The target is a MoaD/ThiS family protein from a Gemmatimonadales bacterium.

Target sequence: MSQTIRVFVNAGAVDLPSGADVGAAVRAFDPALERQVASGTAFVTDGRGIEIDTESPLAGGAILRVIVRARRSEGADADA

Starting minibinder sequence: SLKDEIRGLKILGNFTQDVNEVKLFIKQGIPAKEVLQAIKNIQANLKEDIAKQKLSKKIKRKLRALYRELDSLTIQVKAN

Predicted complex (target, then binder):
């Protein structure tokens, strides 16, 4: 009896409760990516490329793109 | 103007990417219901931008062609 919607984040399908917002979609797709959006190092657009707020409501079939501002990942190999 | 044409080309490019992602979803076997929802979302956005954005006749023709391509994909998805 749950009402769910499916949206697409970076071409990946994500199932969410009806009434979910953009932030919930990003978190369900990748919690680390949601933290980057919250910190401002990434942002979300719709399929038109227009930036949208994480509080925006979603309908089924929504296309979302999360864009990370480029930074080199300099710490990972240094631990070896 | 040049700024208007650049914006129009960006809008066209984003919708072209959306249509290409629908083709990918079909190839990946995403269920017809969810593909159709994505198509409806893209077509609603196309309709809105064609009606409301300041776009050249050439860009509007290309956007309408994308709309018709989505109509063809809808028929394809429903036939399967």
């Amino acid at each position: 009896m749950s009402q769910t919607i499916r949206v697409f984040v970076n071409a990946g399908a994500v199932d969410l409760p009806s009434g979910a917002d953009v932030g919930a979609a990003v978190r369900a797709f990748d919690p680390a990516l949601e933290r980057q959006v919250a910190s401002g190092t990434a942002f979300v657009t719709d399929g038109r490329g227009i930036e949208i707020d994480t509080e925006s409501p979603l309908a089924g079939g929504a296309i979302l793109r999360v864009i990370v501002r480029a930074r080199r990942s300099e710490g990972a190999d240094a631990d070896a | 103007s040049l700024k208007d044409e650049i914006r129009g080309l960006k809008i066209l490019g984003n919708f072209t990417q959306d249509v290409n992602e629908v083709k990918l979803f079909i190839k990946q076997g995403i269920p017809a219901k969810e593909v159709l929802q994505a198509i409806k979302n893209i077509q609603a956005n196309l309709k809105e931008d064609i009606a409301k954005q300041k776009l050249s006749k050439k860009i509007k023709r290309k956007l309408r062609a994308l709309y018709r391509e989505l109509d063809s994909l809808t028929i394809q998805v429903k036939a399967n």

All structures and binding effects described here are computed predictions, not experimental measurements.

## Round 1: N14F+R68K

The N14F+R68K variant is predicted to keep the affinity of the starting binder, which remains the template, the best design so far. On helix 1, N14 lies against target R48 and hydrogen-bonds to its backbone. Phenylalanine gives up that bond but covers both R48 and G49 of the target, plausibly an even trade. Position 68, on helix 3, makes no lasting contact with either side chain.

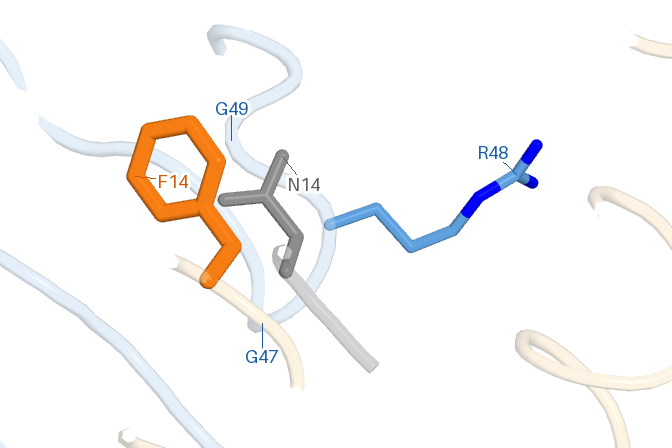
N14F beside target G47, R48 and G49, with the old side chain in gray, the new one in orange and target residues in blue. Here and below, any dashes link polar atoms that lie close in one sampled model; the discussion ignores those that don't recur across predictions.

## Round 2: E21Q

At a glance, E21Q seems to hurt predicted binding, so it is dropped. E21, on helix 1, touches target A11 and forms a salt bridge with target R65. Glutamine has nearly the same shape without the charge, and the variant has no reliably placed binding pose. I take this to mean that the charge helps position the helix.

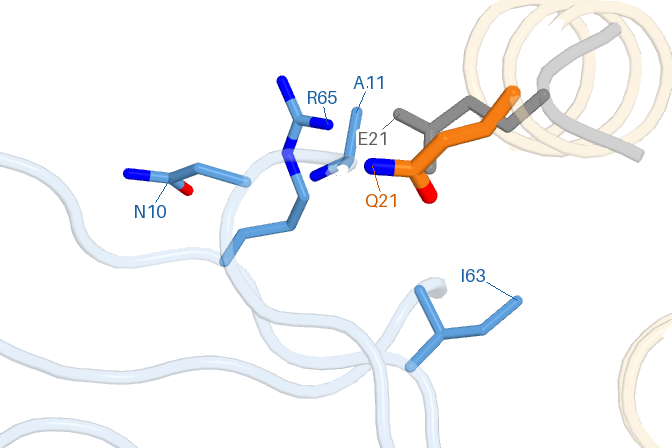
E21Q with target N10, A11, I63 and R65.

## Round 3: A38V

Applied to the template, A38V strongly favors modelled binding and is carried forward. From helix 2, the alanine reaches only target F8, whereas valine also meets target G61 and I63. Its two extra methyl groups probably fill a small hydrophobic hollow that alanine leaves partly empty.

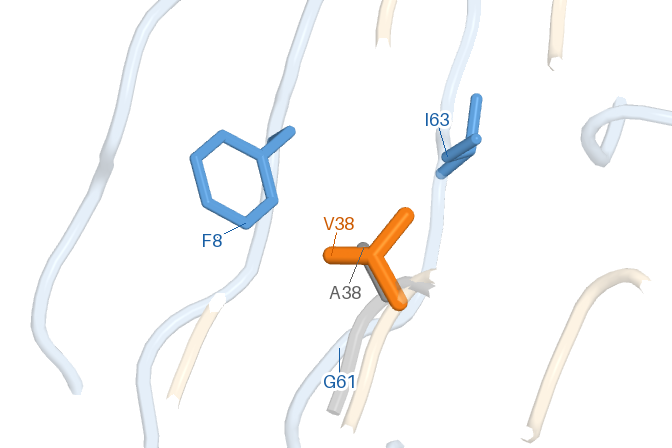
A38V with target F8, G61 and I63.

## Round 4: Q37T+V38W

The Q37T+V38W variant is expected to lose much of its affinity, and the template stands. Q37 normally rests on target G60, next to the patch occupied by V38. With both replaced, no dependable pose emerges. An indole is probably too large for a space that suits valine, although the threonine may share the blame.

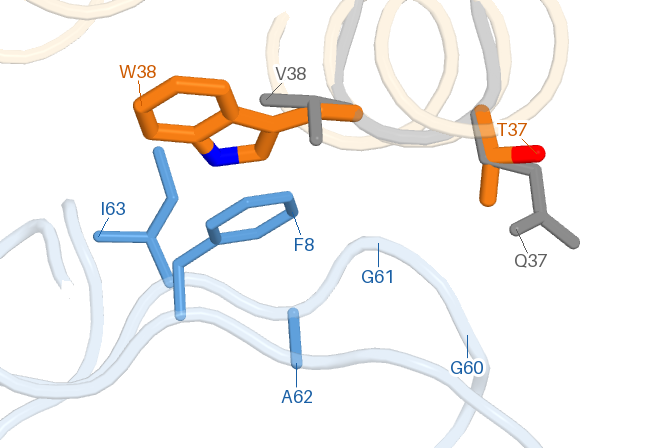
Q37T+V38W laid onto the earlier design's pose, with target F8, G60, G61, A62 and I63.

## Round 5: V38A+N45E

V38A+N45E seems to hurt predicted binding badly, and neither replacement is kept. Back at alanine, position 38 only grazes target F8 and G61. Further along helix 2, E45 lies on target R48 as the asparagine does, but brings its negative charge near target D46. Undoing the valine could explain the loss by itself, and repulsion may add to it.

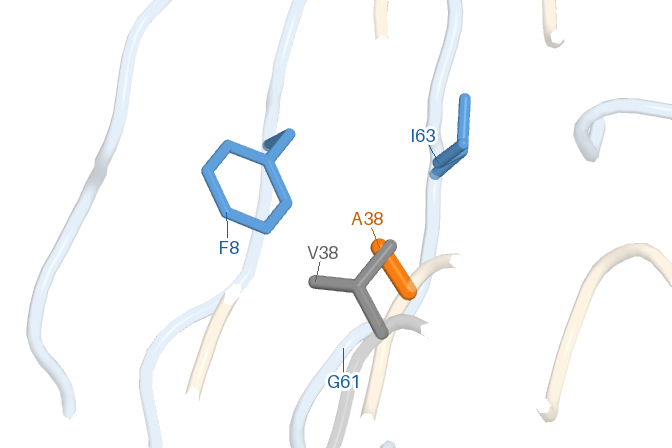
V38A with target F8, G61 and I63.

## Round 6: F25Q

On the template, F25Q is computed to be binding-neutral and is not adopted. F25, on helix 1, covers target F8 and A11, while glutamine retains only F8. Elsewhere, binder E21 gains contact with target I63, and binder E34 loses contact with target R6. An aromatic ring at 25 appears dispensable, perhaps because glutamine still reaches the target's ring.

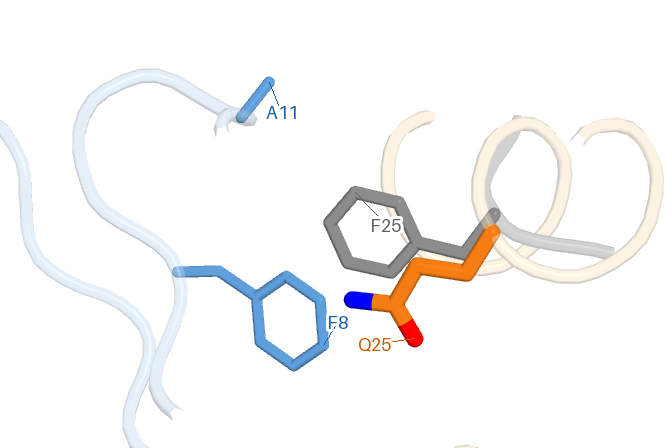
F25Q with target F8 and A11.

## Round 7: N14Y+Q17R

The N14Y+Q17R variant is predicted to lose a great deal of affinity and is set aside. Y14 exchanges the backbone hydrogen bond for packing across target R48 and G49, much as the tolerated phenylalanine does. One turn along helix 1, R17 keeps the glutamine's contact with target R65 but puts two positive charges together. That repulsion is my main suspect, though the pair does not isolate it.

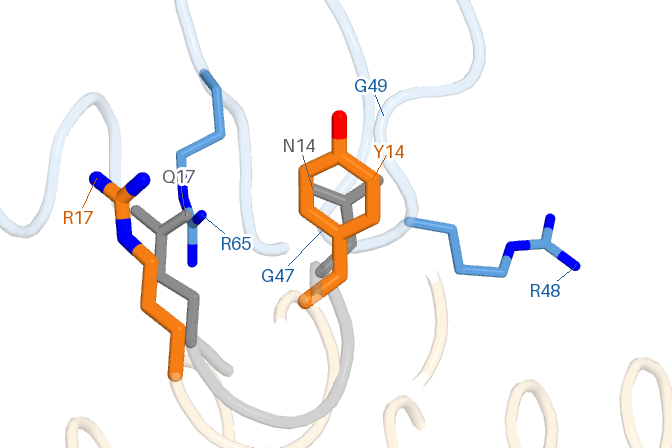
N14Y+Q17R with target G47, R48, G49 and R65.

## Round 8: D18L+P31I

In the prediction, D18L+P31I looks very damaging to binding, so the template is unchanged. D18, on helix 1, sits against target G47 and I63 and forms a salt bridge with target R65. P31, in the loop after that helix, merely brushes target R6. The variant cannot be placed with confidence. Leucine offers the arginine no polar partner, and removing proline may alter the loop, so either could be responsible.

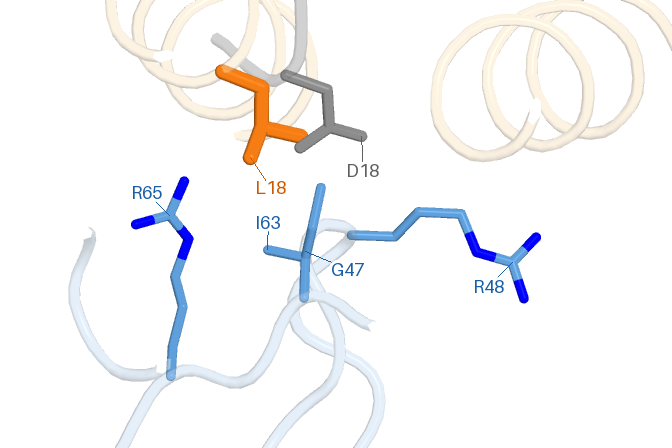
D18L with target G47, R48, I63 and R65.

## Round 9: I30M

Introduced into the template, I30M strongly disfavors modelled binding and is discarded. I30 leans on target F8 from the binder's loop, and with methionine the complex has no well-defined pose. A longer, more flexible hydrophobic side chain might sit differently here, but the contacts do not explain so large a loss.

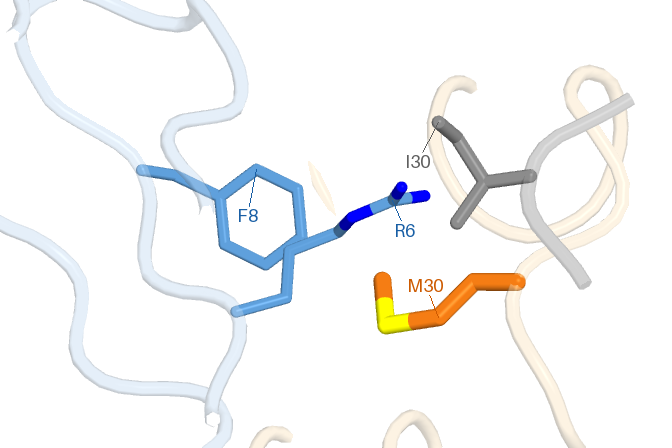
I30M with target R6 and F8.

## Round 10: Q28R+N45D

The Q28R+N45D variant is predicted to gain affinity and becomes the template. Q28, on helix 1, has no persistent partner, whereas R28 hydrogen-bonds to the backbone of target A11. D45 keeps the contact with target R48 and adds a complementary charge, without the close approach to target D46 seen for the longer glutamate.

There are costs: binder Q37 loosens its contact with target G60, and binder E48 loses a salt bridge to target R48. This round alone cannot say which replacement supplies the gain.

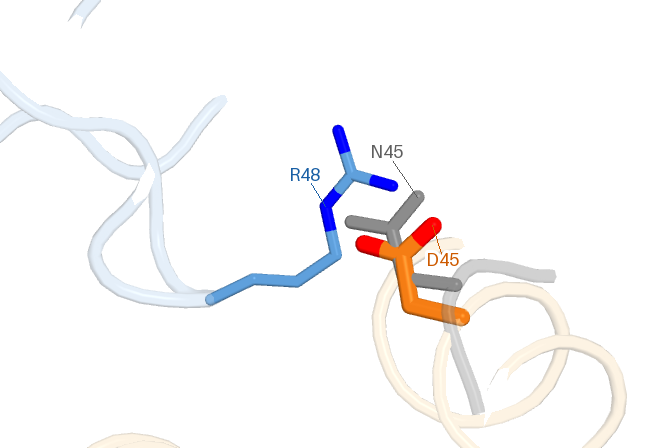
N45D with target R48.

## Round 11: I42Y

I42Y seems to weaken predicted binding sharply, and isoleucine stays. I42, on helix 2, makes a simple aliphatic contact with target I63. The tyrosine variant yields no trustworthy pose, probably because a large, rigid ring with a hydroxyl fits poorly where the helix lies against the target.

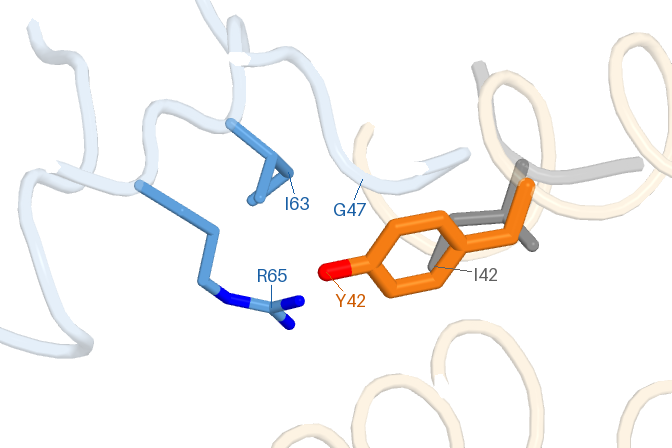
I42Y with target G47, I63 and R65.

## Round 12: Q37T+V38F

Applied to the template, Q37T+V38F heavily disfavors computed binding and is dropped. Q37 now only skims target G60 and G61, while V38 remains seated against target F8, G61 and I63. As with tryptophan, no convincing pose results. Crowding at 38 is the natural reading, but both aromatic variants also carry Q37T, so its part stays unresolved.

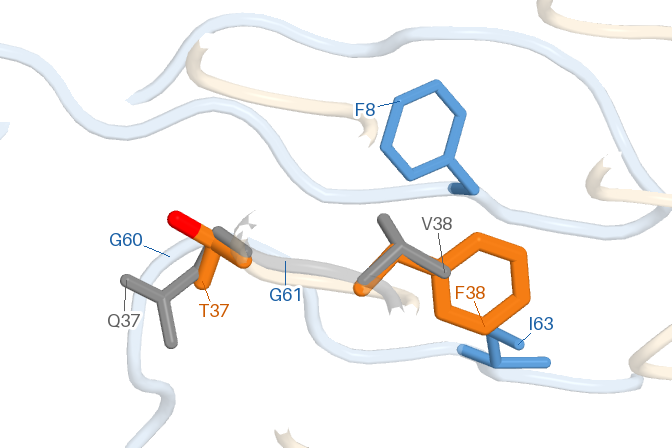
Q37T+V38F laid onto the earlier design's pose, with target F8, G60, G61 and I63.

## Round 13: D18T+I30Q

The D18T+I30Q variant is expected to match the template's affinity and is not carried forward. T18 replaces the salt bridge to target R65 with a hydrogen bond, bonds to the backbone of target G47 and still touches target I63. Q30 preserves the contact with target F8 and adds a hydrogen bond to target R6.

Binder F25 and Q37 gain packing on target I63 and G60, respectively, while binder E34 loses its salt bridge to R6 and binder I42 leaves I63. These shifts seem to balance, suggesting that a small neutral polar residue can serve at 18, at least alongside Q30.

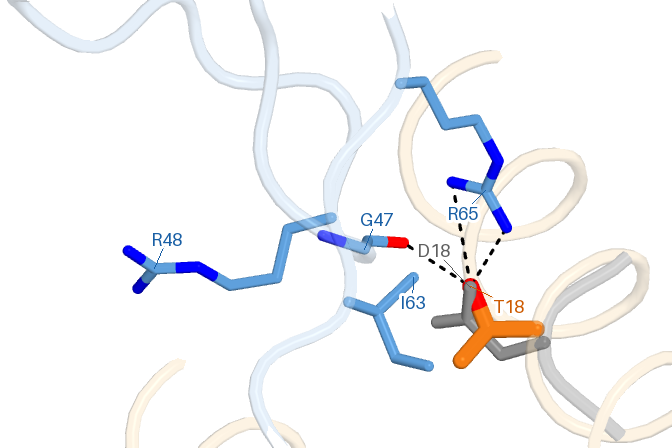
D18T with target G47, R48, I63 and R65.

## Round 14: N14Y+V38T

A quick look at N14Y+V38T suggests weaker predicted binding, and the template holds. Y14 again trades its hydrogen bond for packing on target R48 and G49. T38 stays against target G61 and I63 and bonds to the G61 backbone, but loses target F8. The salt bridge from binder E34 to target R6 also goes. Since threonine is about valine's size, the loss may reflect a need for hydrophobicity at 38, though the tyrosine could contribute.

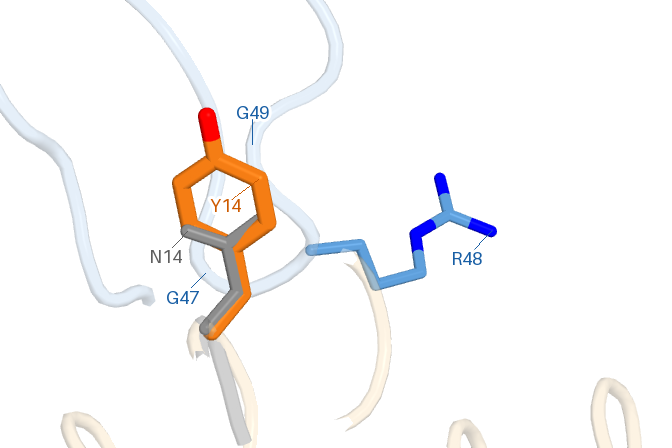
N14Y with target G47, R48 and G49.

## Round 15: R28E

In the template, R28E is modelled as binding-neutral, so arginine remains. Glutamate loses the hydrogen bond to the backbone of target A11 and finds no stable substitute. If even charge reversal is tolerated, that bond is probably worth little, which points indirectly to N45D as the more useful half of round 10.

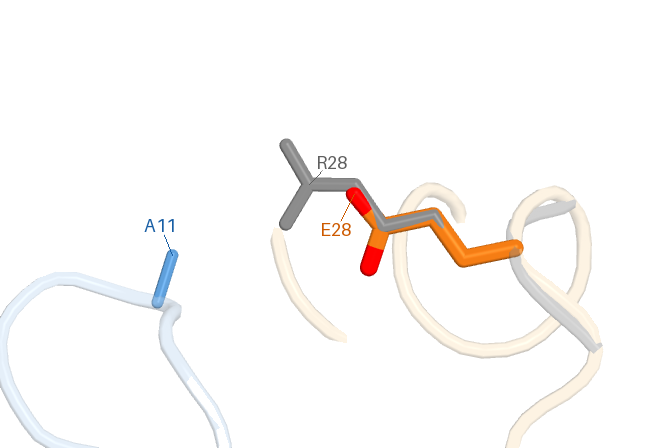
R28E with target A11.

## Round 16: D49N

The D49N variant is predicted to retain the template's affinity and is not taken up. On helix 2, aspartate and asparagine alike make only glancing contact with target R48. The charge at 49 is presumably too peripheral to matter much.

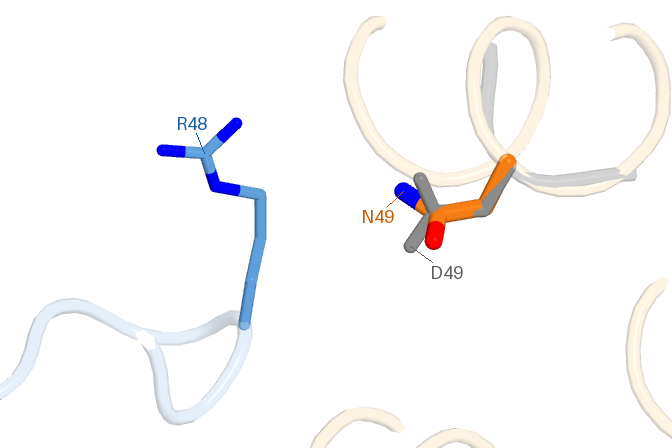
D49N with target R48.

## Round 17: I30E+D71S

I30E+D71S seems to help predicted binding, and both replacements are kept. E30 lies on target F8 as isoleucine does and adds a salt bridge to target R6, while binder E34 gives up its own bridge to that arginine. Glutamate plausibly suits this spot by offering methylenes to the ring and a carboxylate to the charge. Position 71, on helix 3, has no steady contact before or after, so I30E is the likelier cause, although it is not tested alone.

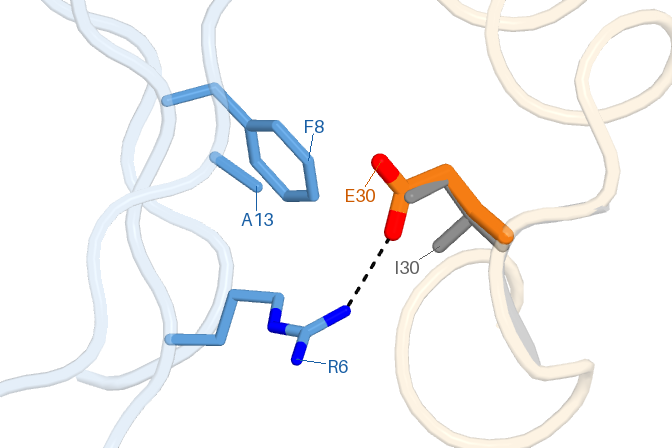
I30E with target R6, F8 and A13.

## The resulting design

The best design of the series carries Q28R+I30E+A38V+N45D+D71S. It is predicted to bind far better than the start, with a confidently modelled interface.

Final sequence: SLKDEIRGLKILGNFTQDVNEVKLFIKRGEPAKEVLQVIKNIQADLKEDIAKQKLSKKIKRKLRALYRELSSLTIQVKAN

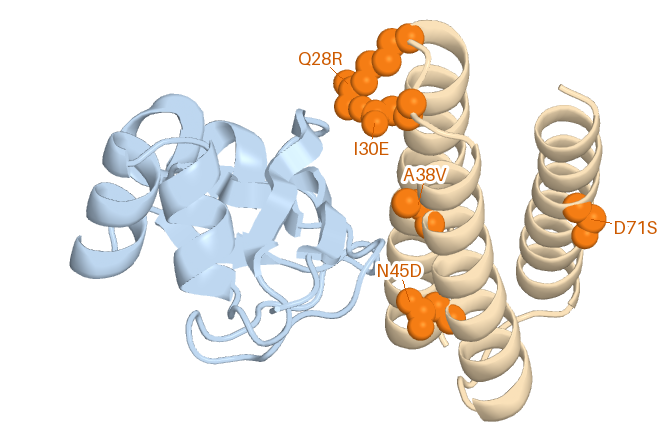
The whole final complex, with the target in pale blue, the binder in pale orange and side chains that differ from the start as orange spheres.

## What this target wants

The predictions favor a close hydrophobic fit against target F8, G61 and I63. Valine at binder position 38 is the clearest preference, with isoleucine at 42 beside it. Alanine at 38 appears too small, and variants with threonine there, or aromatic rings at 38 or 42, fare worse. Binder F25 also covers F8 but can give way to glutamine. At the edge, binder Q37 rests on target G60 and G61, and binder N41 hydrogen-bonds to their backbone.

Around this patch, the predictions favor acidic or polar partners for three target arginines. R65 is best served by glutamate at binder 21, aspartate or possibly threonine at 18, and neutral glutamine at 17. Target R48 is met by binder N14, F15 and a short acid at 45. Target R6 pairs with glutamate at 30, which also keeps contact with F8.

The predictions argue against neutralizing binder E21 or placing methionine at 30. With less certainty, because the replacements come in pairs, they also discourage a positive charge at 17, leucine at 18 and a longer acid at 45 that approaches target D46. Binder positions 28 and 49 look comparatively forgiving.